Side-chain changes in an antibody Fv against a bacterial GIY-YIG domain-containing protein

The target, a bacterial GIY-YIG domain-containing protein, had this sequence: MSQWFIYMVRTAKGALYTGITTDVARRFSEHQAGAPKGARSLRGKGPLELVFSVETADRATASKLEWQIKQWPRRQKEALIRGDVILPVSSRDAGV

The starting antibody Fv had these chains: VH: QVQLQESGPGLVKPSETLSLTCTVSGFSVGDRGWHWVRQAPGKGLEWLGVIDGGGNTVYNTPFTSRLTISVDTSKNQFSLKLSSVTAADTAVYYCARLYQQALDHWGQGTLVTVSS VL: EIVLTQSPDFQSVTPKEKVTITCRASQSVSLNLHWYQQKPDQSPKLLIKHASTLHSGIPSRFSGSGSGTDFTLTINSLEAEDAATYYCQQTNRYPLTFGQGTKLEIK

Predicted starting complex, target first:
Amino acid sequence: MSQWFIYMVRTAKGALYTGITTDVARRFSEHQAGAPKGARSLRGKGPLELVFSVETADRATASKLEWQIKQWPRRQKEALIRGDVILPVSSRDAGV
Amino acid sequence: QVQLQESGPGLVKPSETLSLTCTVSGFSVGDRGWHWVRQAPGKGLEWLGVIDGGGNTVYNTPFTSRLTISVDTSKNQFSLKLSSVTAADTAVYYCARLYQQALDHWGQGTLVTVSS
Amino acid sequence: EIVLTQSPDFQSVTPKEKVTITCRASQSVSLNLHWYQQKPDQSPKLLIKHASTLHSGIPSRFSGSGSGTDFTLTINSLEAEDAATYYCQQTNRYPLTFGQGTKLEIK
Repeated sequence: MSQWFIYMVRTAKGALYTGITTDVARRFSEHQAGAPKGARSLRGKGPLELVFSVETADRATASKLEWQIKQWPRRQKEALIRGDVILPVSSRDAGV
Repeated sequence: QVQLQESGPGLVKPSETLSLTCTVSGFSVGDRGWHWVRQAPGKGLEWLGVIDGGGNTVYNTPFTSRLTISVDTSKNQFSLKLSSVTAADTAVYYCARLYQQALDHWGQGTLVTVSS
Repeated sequence: EIVLTQSPDFQSVTPKEKVTITCRASQSVSLNLHWYQQKPDQSPKLLIKHASTLHSGIPSRFSGSGSGTDFTLTINSLEAEDAATYYCQQTNRYPLTFGQGTKLEIK
């Protein structure tokens, strides 16, 4: 049973990238290495910094949260990174 | 500098609604998490729920049907309503702020007694 | 939900002794484990965040360690003012939960 994570990466110029994966360390290494496995939007934008990660209940929850976080204003993403809010990571807590 | 202060009635009748307000000074309610925690006399701490500045809430499982947490950004306040109370809801109620994933500022607490 | 079990529930201690309190989580909380001190008739006060980071203004005789499921709060020369109840708390996932508390009294 694969564990799913949501994570964020900061580029050298400060831009934020959100993704999901089953292995944060491996996926981050792929991003740092660039092509062919690193995300196209992160290529050439190093040094990269892993600034947030958390395990979610399942892949569906990770995907839902990824979509939601990508819609957030920068200040809200930064609040999450700082720990001023806690991301609801279970499917029950993410829904009404 | 940041201060939180609970206010509300200290005595509530069974079956009625417990209603409390936390007034925040020295800091805007913004996008942070604002929490309610209670402590029955002689017992440990029990987390009730959280609201952020955007109005998103998470409630502890036993309270999902009775608890409402709300925020009023114009007054820099957040509030708790707990319906259908019993003697088991007698407790000191605290409001608290989340900072770096820990509750760094707490109100002084207010005792609410549920009694006829 | 994640259950936090503290040990011991109660300890009577002598000033200047080293005191160790443990907190065990029913599943991993990574480093998202925090410690609070509560004196009688007072609000809880944050001592340690993220297992081992001393909160601003807290004396250096307090320290924390651990990760995952097993955590320790240490007081490295107990002072009379440290008589209180100590709680661990996790913020790894909702619902946020506290340990049952450890009461320290001074002999």

The site centered on a target loop from Gly83 to Val89, beside a helix bearing Arg75, Gln76 and Arg82. At the start, VH Leu98 lay across the loop, while VL Thr91, VL Tyr94 and VL Leu96 gathered around the target's Ile86.

Numbering runs sequentially along each chain. Binder residues are marked VH or VL, and unmarked residues belong to the target. Every structure and outcome here came from a computer prediction, with nothing measured at the bench. Each candidate was compared with its parent, the best design up to that point.

We begin with VH arginine 32 to glycine and VH glycine 33 to phenylalanine. The arginine had formed a salt bridge with Asp84, close to the like-charged Arg82, and the glycine had shared a backbone hydrogen bond with Asp84. The calculation disfavored the pair. No reliable pose emerged, so disruption around Asp84 was only a plausible explanation.

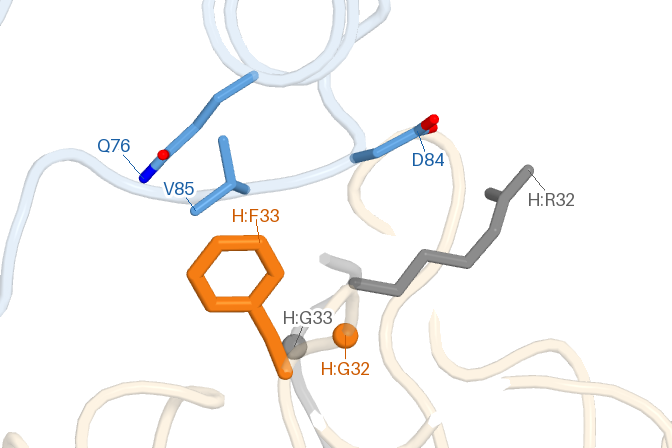
VH arginine 32 to glycine and VH glycine 33 to phenylalanine, with old side chains gray, new ones orange, and the target's Gln76, Asp84 and Val85 blue. Only one of the repeated predictions is pictured each time, with dashes for its possible hydrogen bonds; the text goes by what most predictions agree on, which may be fewer bonds.

The next candidate changed only VH glycine 33 to tyrosine, at that same backbone bond to Asp84. Predicted affinity was far lower. The complex could not be placed with confidence, but such a close backbone approach probably left no room for a ring.

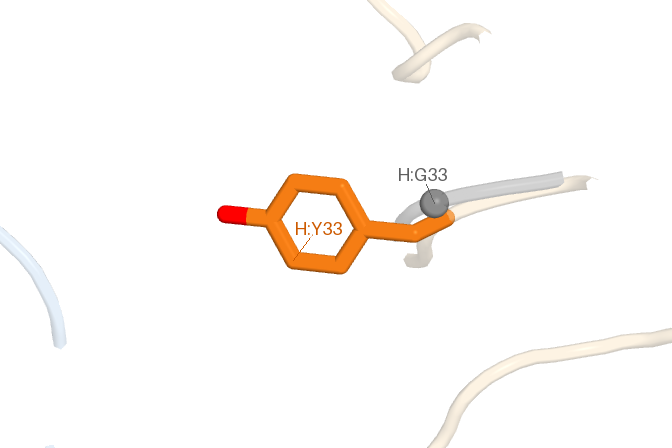
VH glycine 33 to tyrosine, with the old binder overlaid on the new pose.

Then came VH glycine 30 to serine, VH arginine 32 to tyrosine and VH asparagine 56 to leucine. Only the arginine had held a steady contact, its salt bridge to Asp84. The calculation strongly favored this candidate, which became the parent. In a shifted pose, VH Ser30 grazed Arg75 and Gln76, VH Tyr32 rested against Asp84, and VH Leu56 met Pro88. Covering the nonpolar proline and removing a positive charge near Arg82 may both have helped, though no single change could be credited.

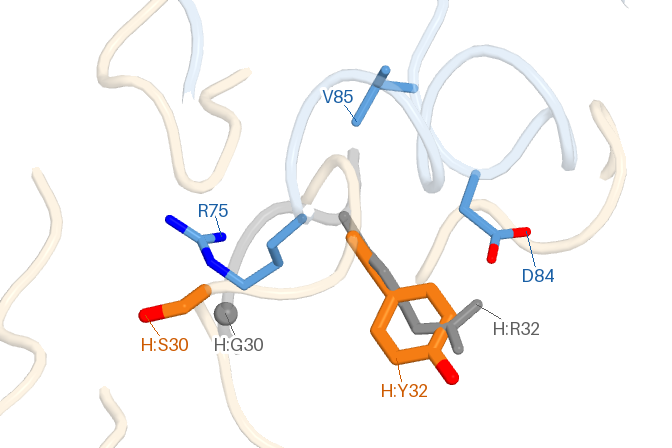
VH arginine 32 to tyrosine and VH glycine 30 to serine, with the target's Arg75, Asp84 and Val85.

VH serine 30 to tyrosine enlarged the residue that had brushed Arg75 and Gln76. Predicted affinity was about the same, and the parent stayed. The ring lay against Arg75, but VH Asp52 lost a hydrogen bond to Gln76, perhaps cancelling the gain.

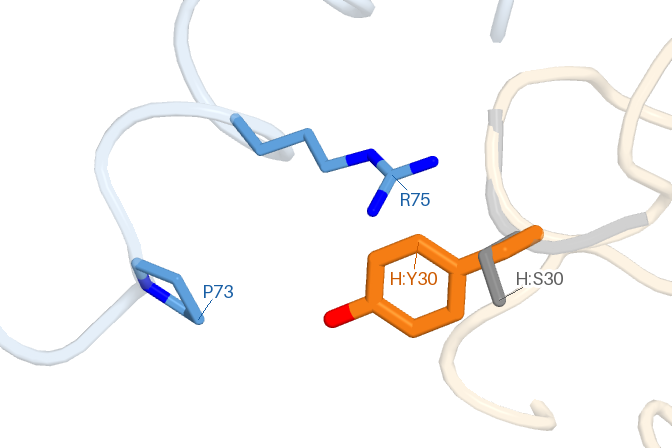
VH serine 30 to tyrosine, with the target's Pro73 and Arg75.

Next were VH aspartate 31 to proline and VH glutamine 100 to leucine. The aspartate had skimmed the helix and Asp84, while the glutamine's backbone had hydrogen-bonded to Gly83 and Asp84. Together they were predicted to diminish binding sharply. There was no trustworthy pose to inspect, although proline restricts the backbone and might have distorted the first VH loop.

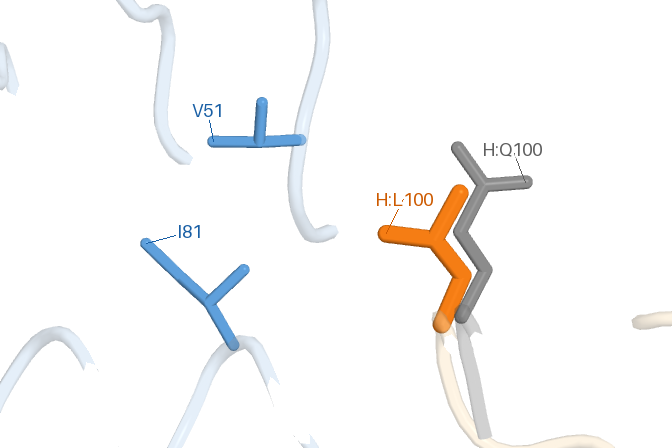
VH glutamine 100 to leucine, overlaid on the new pose with the target's Val51 and Ile81.

Another candidate paired VH glycine 54 to aspartate with VH leucine 56 to glutamate. The glycine's backbone had bonded to Gln76, and the leucine had covered Pro88. This was heavily disfavored by the calculation, and the pose was uncertain. Carboxylates are costly to strip of water, which may have made them poor replacements at a tight turn and a nonpolar contact.

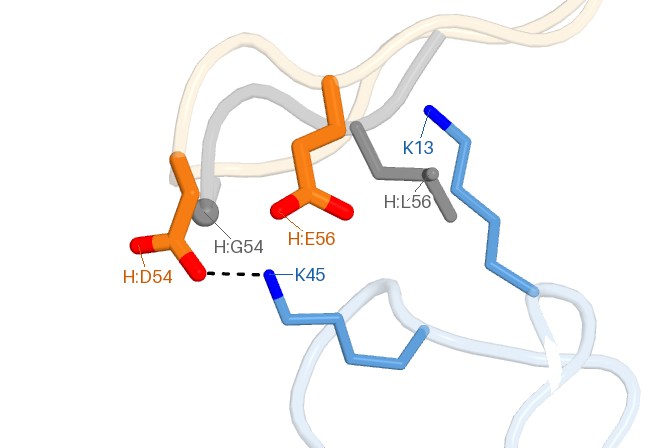
VH glycine 54 to aspartate and VH leucine 56 to glutamate, overlaid on the new pose with the target's Lys13 and Lys45.

Now consider VH serine 30 to isoleucine with VH aspartate 31 to arginine. Both old residues had made only glancing contacts, mostly along the helix. The pair was predicted to boost binding and was carried forward. VH Ile30 leaned on Arg75, while VH Arg31 sat near the like-charged Arg82. Better packing may have outweighed that repulsion, but the contacts showed no benefit from the new arginine itself.

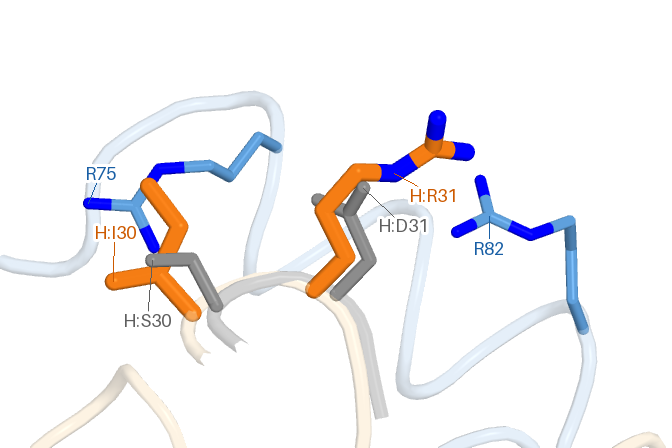
VH serine 30 to isoleucine and VH aspartate 31 to arginine, with the target's Arg75 and Arg82.

On that parent came VH glycine 53 to glutamine, VH leucine 56 to glutamate and VH leucine 98 to arginine. The glycine had just reached Gln76, VH Leu56 had covered Pro88, and VH Leu98 had spanned Asp84, Val85 and Ile86. Predicted affinity fell steeply. No dependable pose remained, plausibly because two nonpolar contacts had been handed to charged groups.

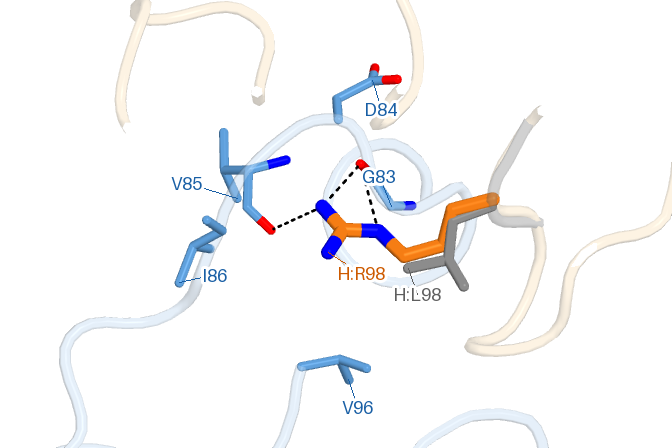
VH leucine 98 to arginine, overlaid on the new pose with the target's Gly83 through Ile86 and Val96.

The following candidate combined VH aspartate 52 to glutamate, VH leucine 56 to tyrosine and VH leucine 98 to lysine. The aspartate had bonded to Gln76 and touched Val85, and both leucines had rested on the target loop. The calculation strongly disfavored it. In a different pose, VH Glu52 grazed Ile86, VH Tyr56 lay against it, and VH Lys98 met Val96. The original fit probably could not accommodate this set of longer, polar side chains.

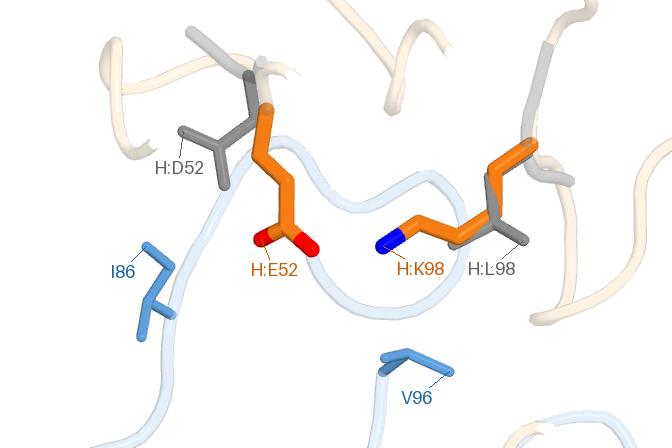
VH leucine 98 to lysine and VH aspartate 52 to glutamate, overlaid on the new pose with the target's Ile86 and Val96.

Next came VH isoleucine 30 to serine, VH glycine 53 to serine and VH valine 58 to glutamine. The isoleucine had leaned on Arg75, the glycine had brushed Gln76, and the valine had skimmed Pro88 and Asp93. Predicted affinity was much lower. The antibody docked differently, with VH Ser30 lacking a steady partner, VH Ser53 bonding to the Asp84 backbone and VH Gln58 against Ile86. The new hydrogen bonds apparently did not repay the loss of the old arrangement.

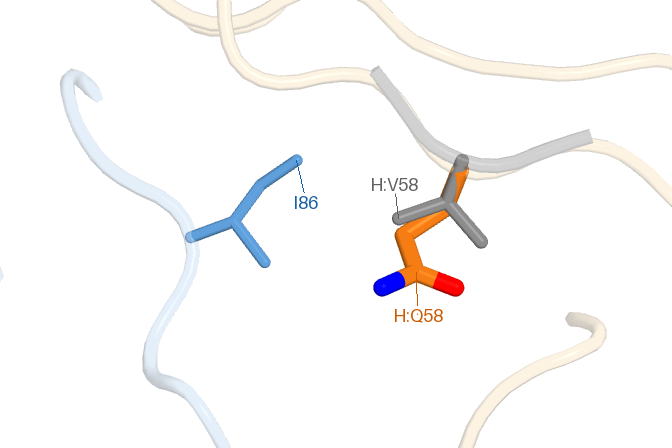
VH valine 58 to glutamine, overlaid on the new pose with the target's Ile86.

Both chains changed with VH tyrosine 32 to histidine, VH glycine 54 to asparagine and VL proline 95 to glutamine. The tyrosine had rested on Asp84, the glycine had bonded to Gln76, and the proline had no lasting contact. The set was predicted to diminish binding. In an altered pose, VH His32 lay against Asp84 and hydrogen-bonded to it, VH Asn54 grazed Val85, and VL Gln95 found no steady partner. Losing the backbone bond to Gln76 may have contributed.

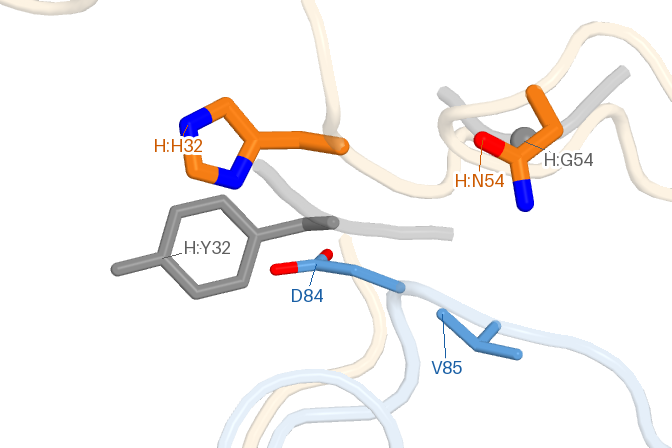
VH tyrosine 32 to histidine and VH glycine 54 to asparagine, overlaid on the new pose with the target's Asp84 and Val85.

VH tyrosine 32 to lysine and VL arginine 93 to glycine replaced residues lying against Asp84 and Val89, respectively. Computed affinity was far lower, and no convincing pose was found. Any attraction between lysine and Asp84 seemingly failed to replace the packing of two large side chains.

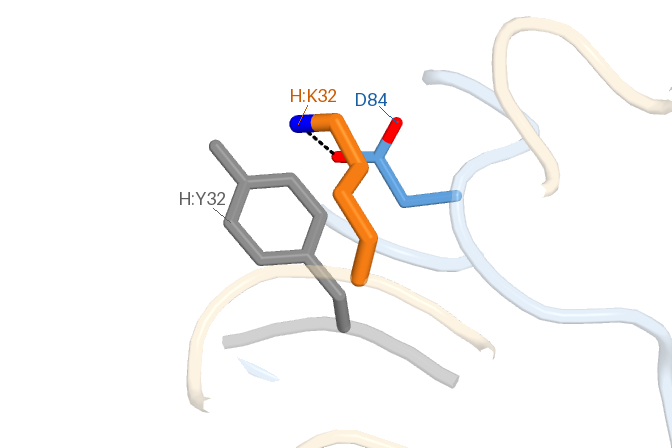
VH tyrosine 32 to lysine, with the target's Asp84.

Then came VH glycine 54 to serine and VH leucine 98 to isoleucine, at the backbone bond to Gln76 and the contact spanning Asp84 to Ile86. The calculation disfavored them. The pose differed, leaving VH Ser54 in faint contact with Asp84, and VH Ile98 with Arg82 and Gly83. Isoleucine branches nearer the backbone than leucine, and serine is less flexible than glycine, so shape may have mattered at either position.

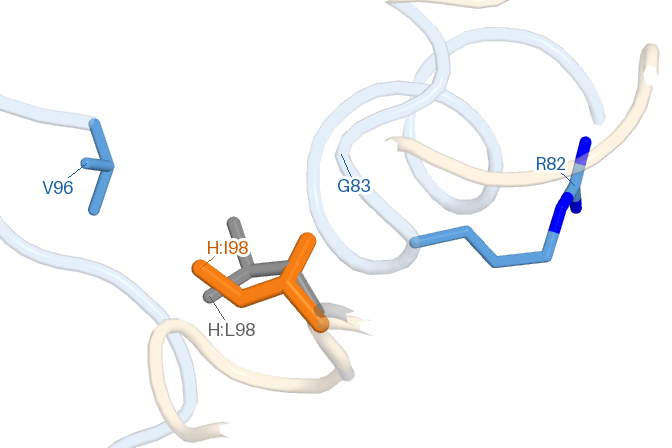
VH leucine 98 to isoleucine, overlaid on the new pose with the target's Arg82, Gly83 and Val96.

Another candidate carried VH leucine 56 to glutamine, VH threonine 57 to leucine and VL threonine 91 to serine. VH Leu56 had covered Pro88, VH Thr57 had no steady partner, and VL Thr91 had pressed against Ile86. These were predicted to diminish binding greatly. In the rearranged complex, VH Gln56 met Ile86, VL Ser91 met Val96, and VH Leu57 stayed unengaged. Less nonpolar cover for Pro88 and Ile86 was a likely cause.

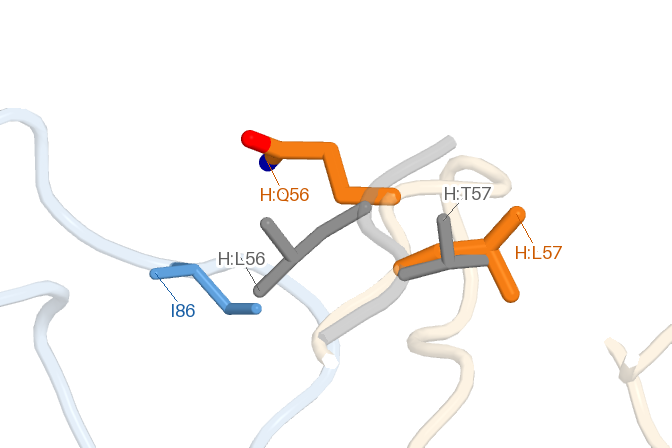
VH leucine 56 to glutamine and VH threonine 57 to leucine, overlaid on the new pose with the target's Ile86.

VH tyrosine 32 to asparagine came with VH valine 58 to isoleucine. The tyrosine had rested on Asp84, and the valine had lightly touched Pro88 and Asp93. The calculation showed no clear preference, so the parent was kept. VH Asn32 still lay against Asp84, and VH Ile58 settled on Asp93. The ring may have been dispensable, unless the two changes offset each other.

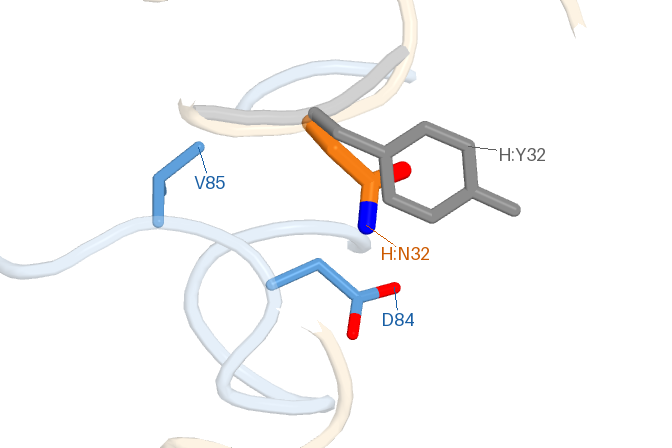
VH tyrosine 32 to asparagine, with the target's Asp84 and Val85.

VH glutamine 101 to glutamate altered a residue that had lain against Gly83 and shared a backbone hydrogen bond with it. Predicted affinity was higher, and the change was kept. The contacts stayed the same and did not explain the gain, though longer-range attraction to the target's arginines was one possibility.

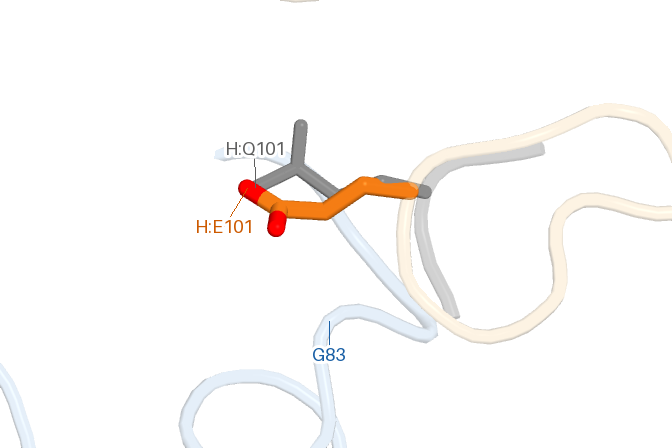
VH glutamine 101 to glutamate, with the target's Gly83.

That candidate was the best overall, with a confidently modelled interface and far higher predicted affinity than the start. It carried VH Ile30, VH Arg31, VH Tyr32, VH Leu56 and VH Glu101, with VL unchanged: VH: QVQLQESGPGLVKPSETLSLTCTVSGFSVIRYGWHWVRQAPGKGLEWLGVIDGGGLTVYNTPFTSRLTISVDTSKNQFSLKLSSVTAADTAVYYCARLYQEALDHWGQGTLVTVSS VL: EIVLTQSPDFQSVTPKEKVTITCRASQSVSLNLHWYQQKPDQSPKLLIKHASTLHSGIPSRFSGSGSGTDFTLTINSLEAEDAATYYCQQTNRYPLTFGQGTKLEIK

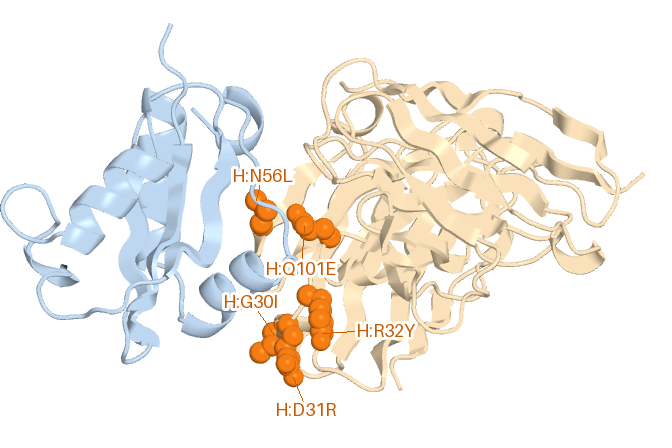
The final complex, with the target pale blue, the binder pale orange and side chains that differ from the start as orange spheres.

So what does this target want? The predictions favored nonpolar cover for its loop: VH Leu98 across Asp84 to Ile86, VH Leu56 on Pro88, and VL Thr91, VL Tyr94 and VL Leu96 around Ile86, with VL Arg93 lying against Val89. They favored glycine at VH 33, and probably at VH 53 and 54, where backbones bonded to Asp84, Arg75 and Gln76, supported by the short VH Asp52. The backbones of VH 100 and 101 held Gly83, with glutamate preferred over glutamine at VH 101. Less certainly, they favored isoleucine at VH 30 against Arg75, and tyrosine or asparagine at VH 32 against Asp84.

The predictions argued against a ring at VH 33 and against sets of changes that enlarged VH 53 or 54, or put charged or polar groups at VH 56 or 98. Most changes came in groups, so those last warnings apply more firmly to the combinations than to any one residue.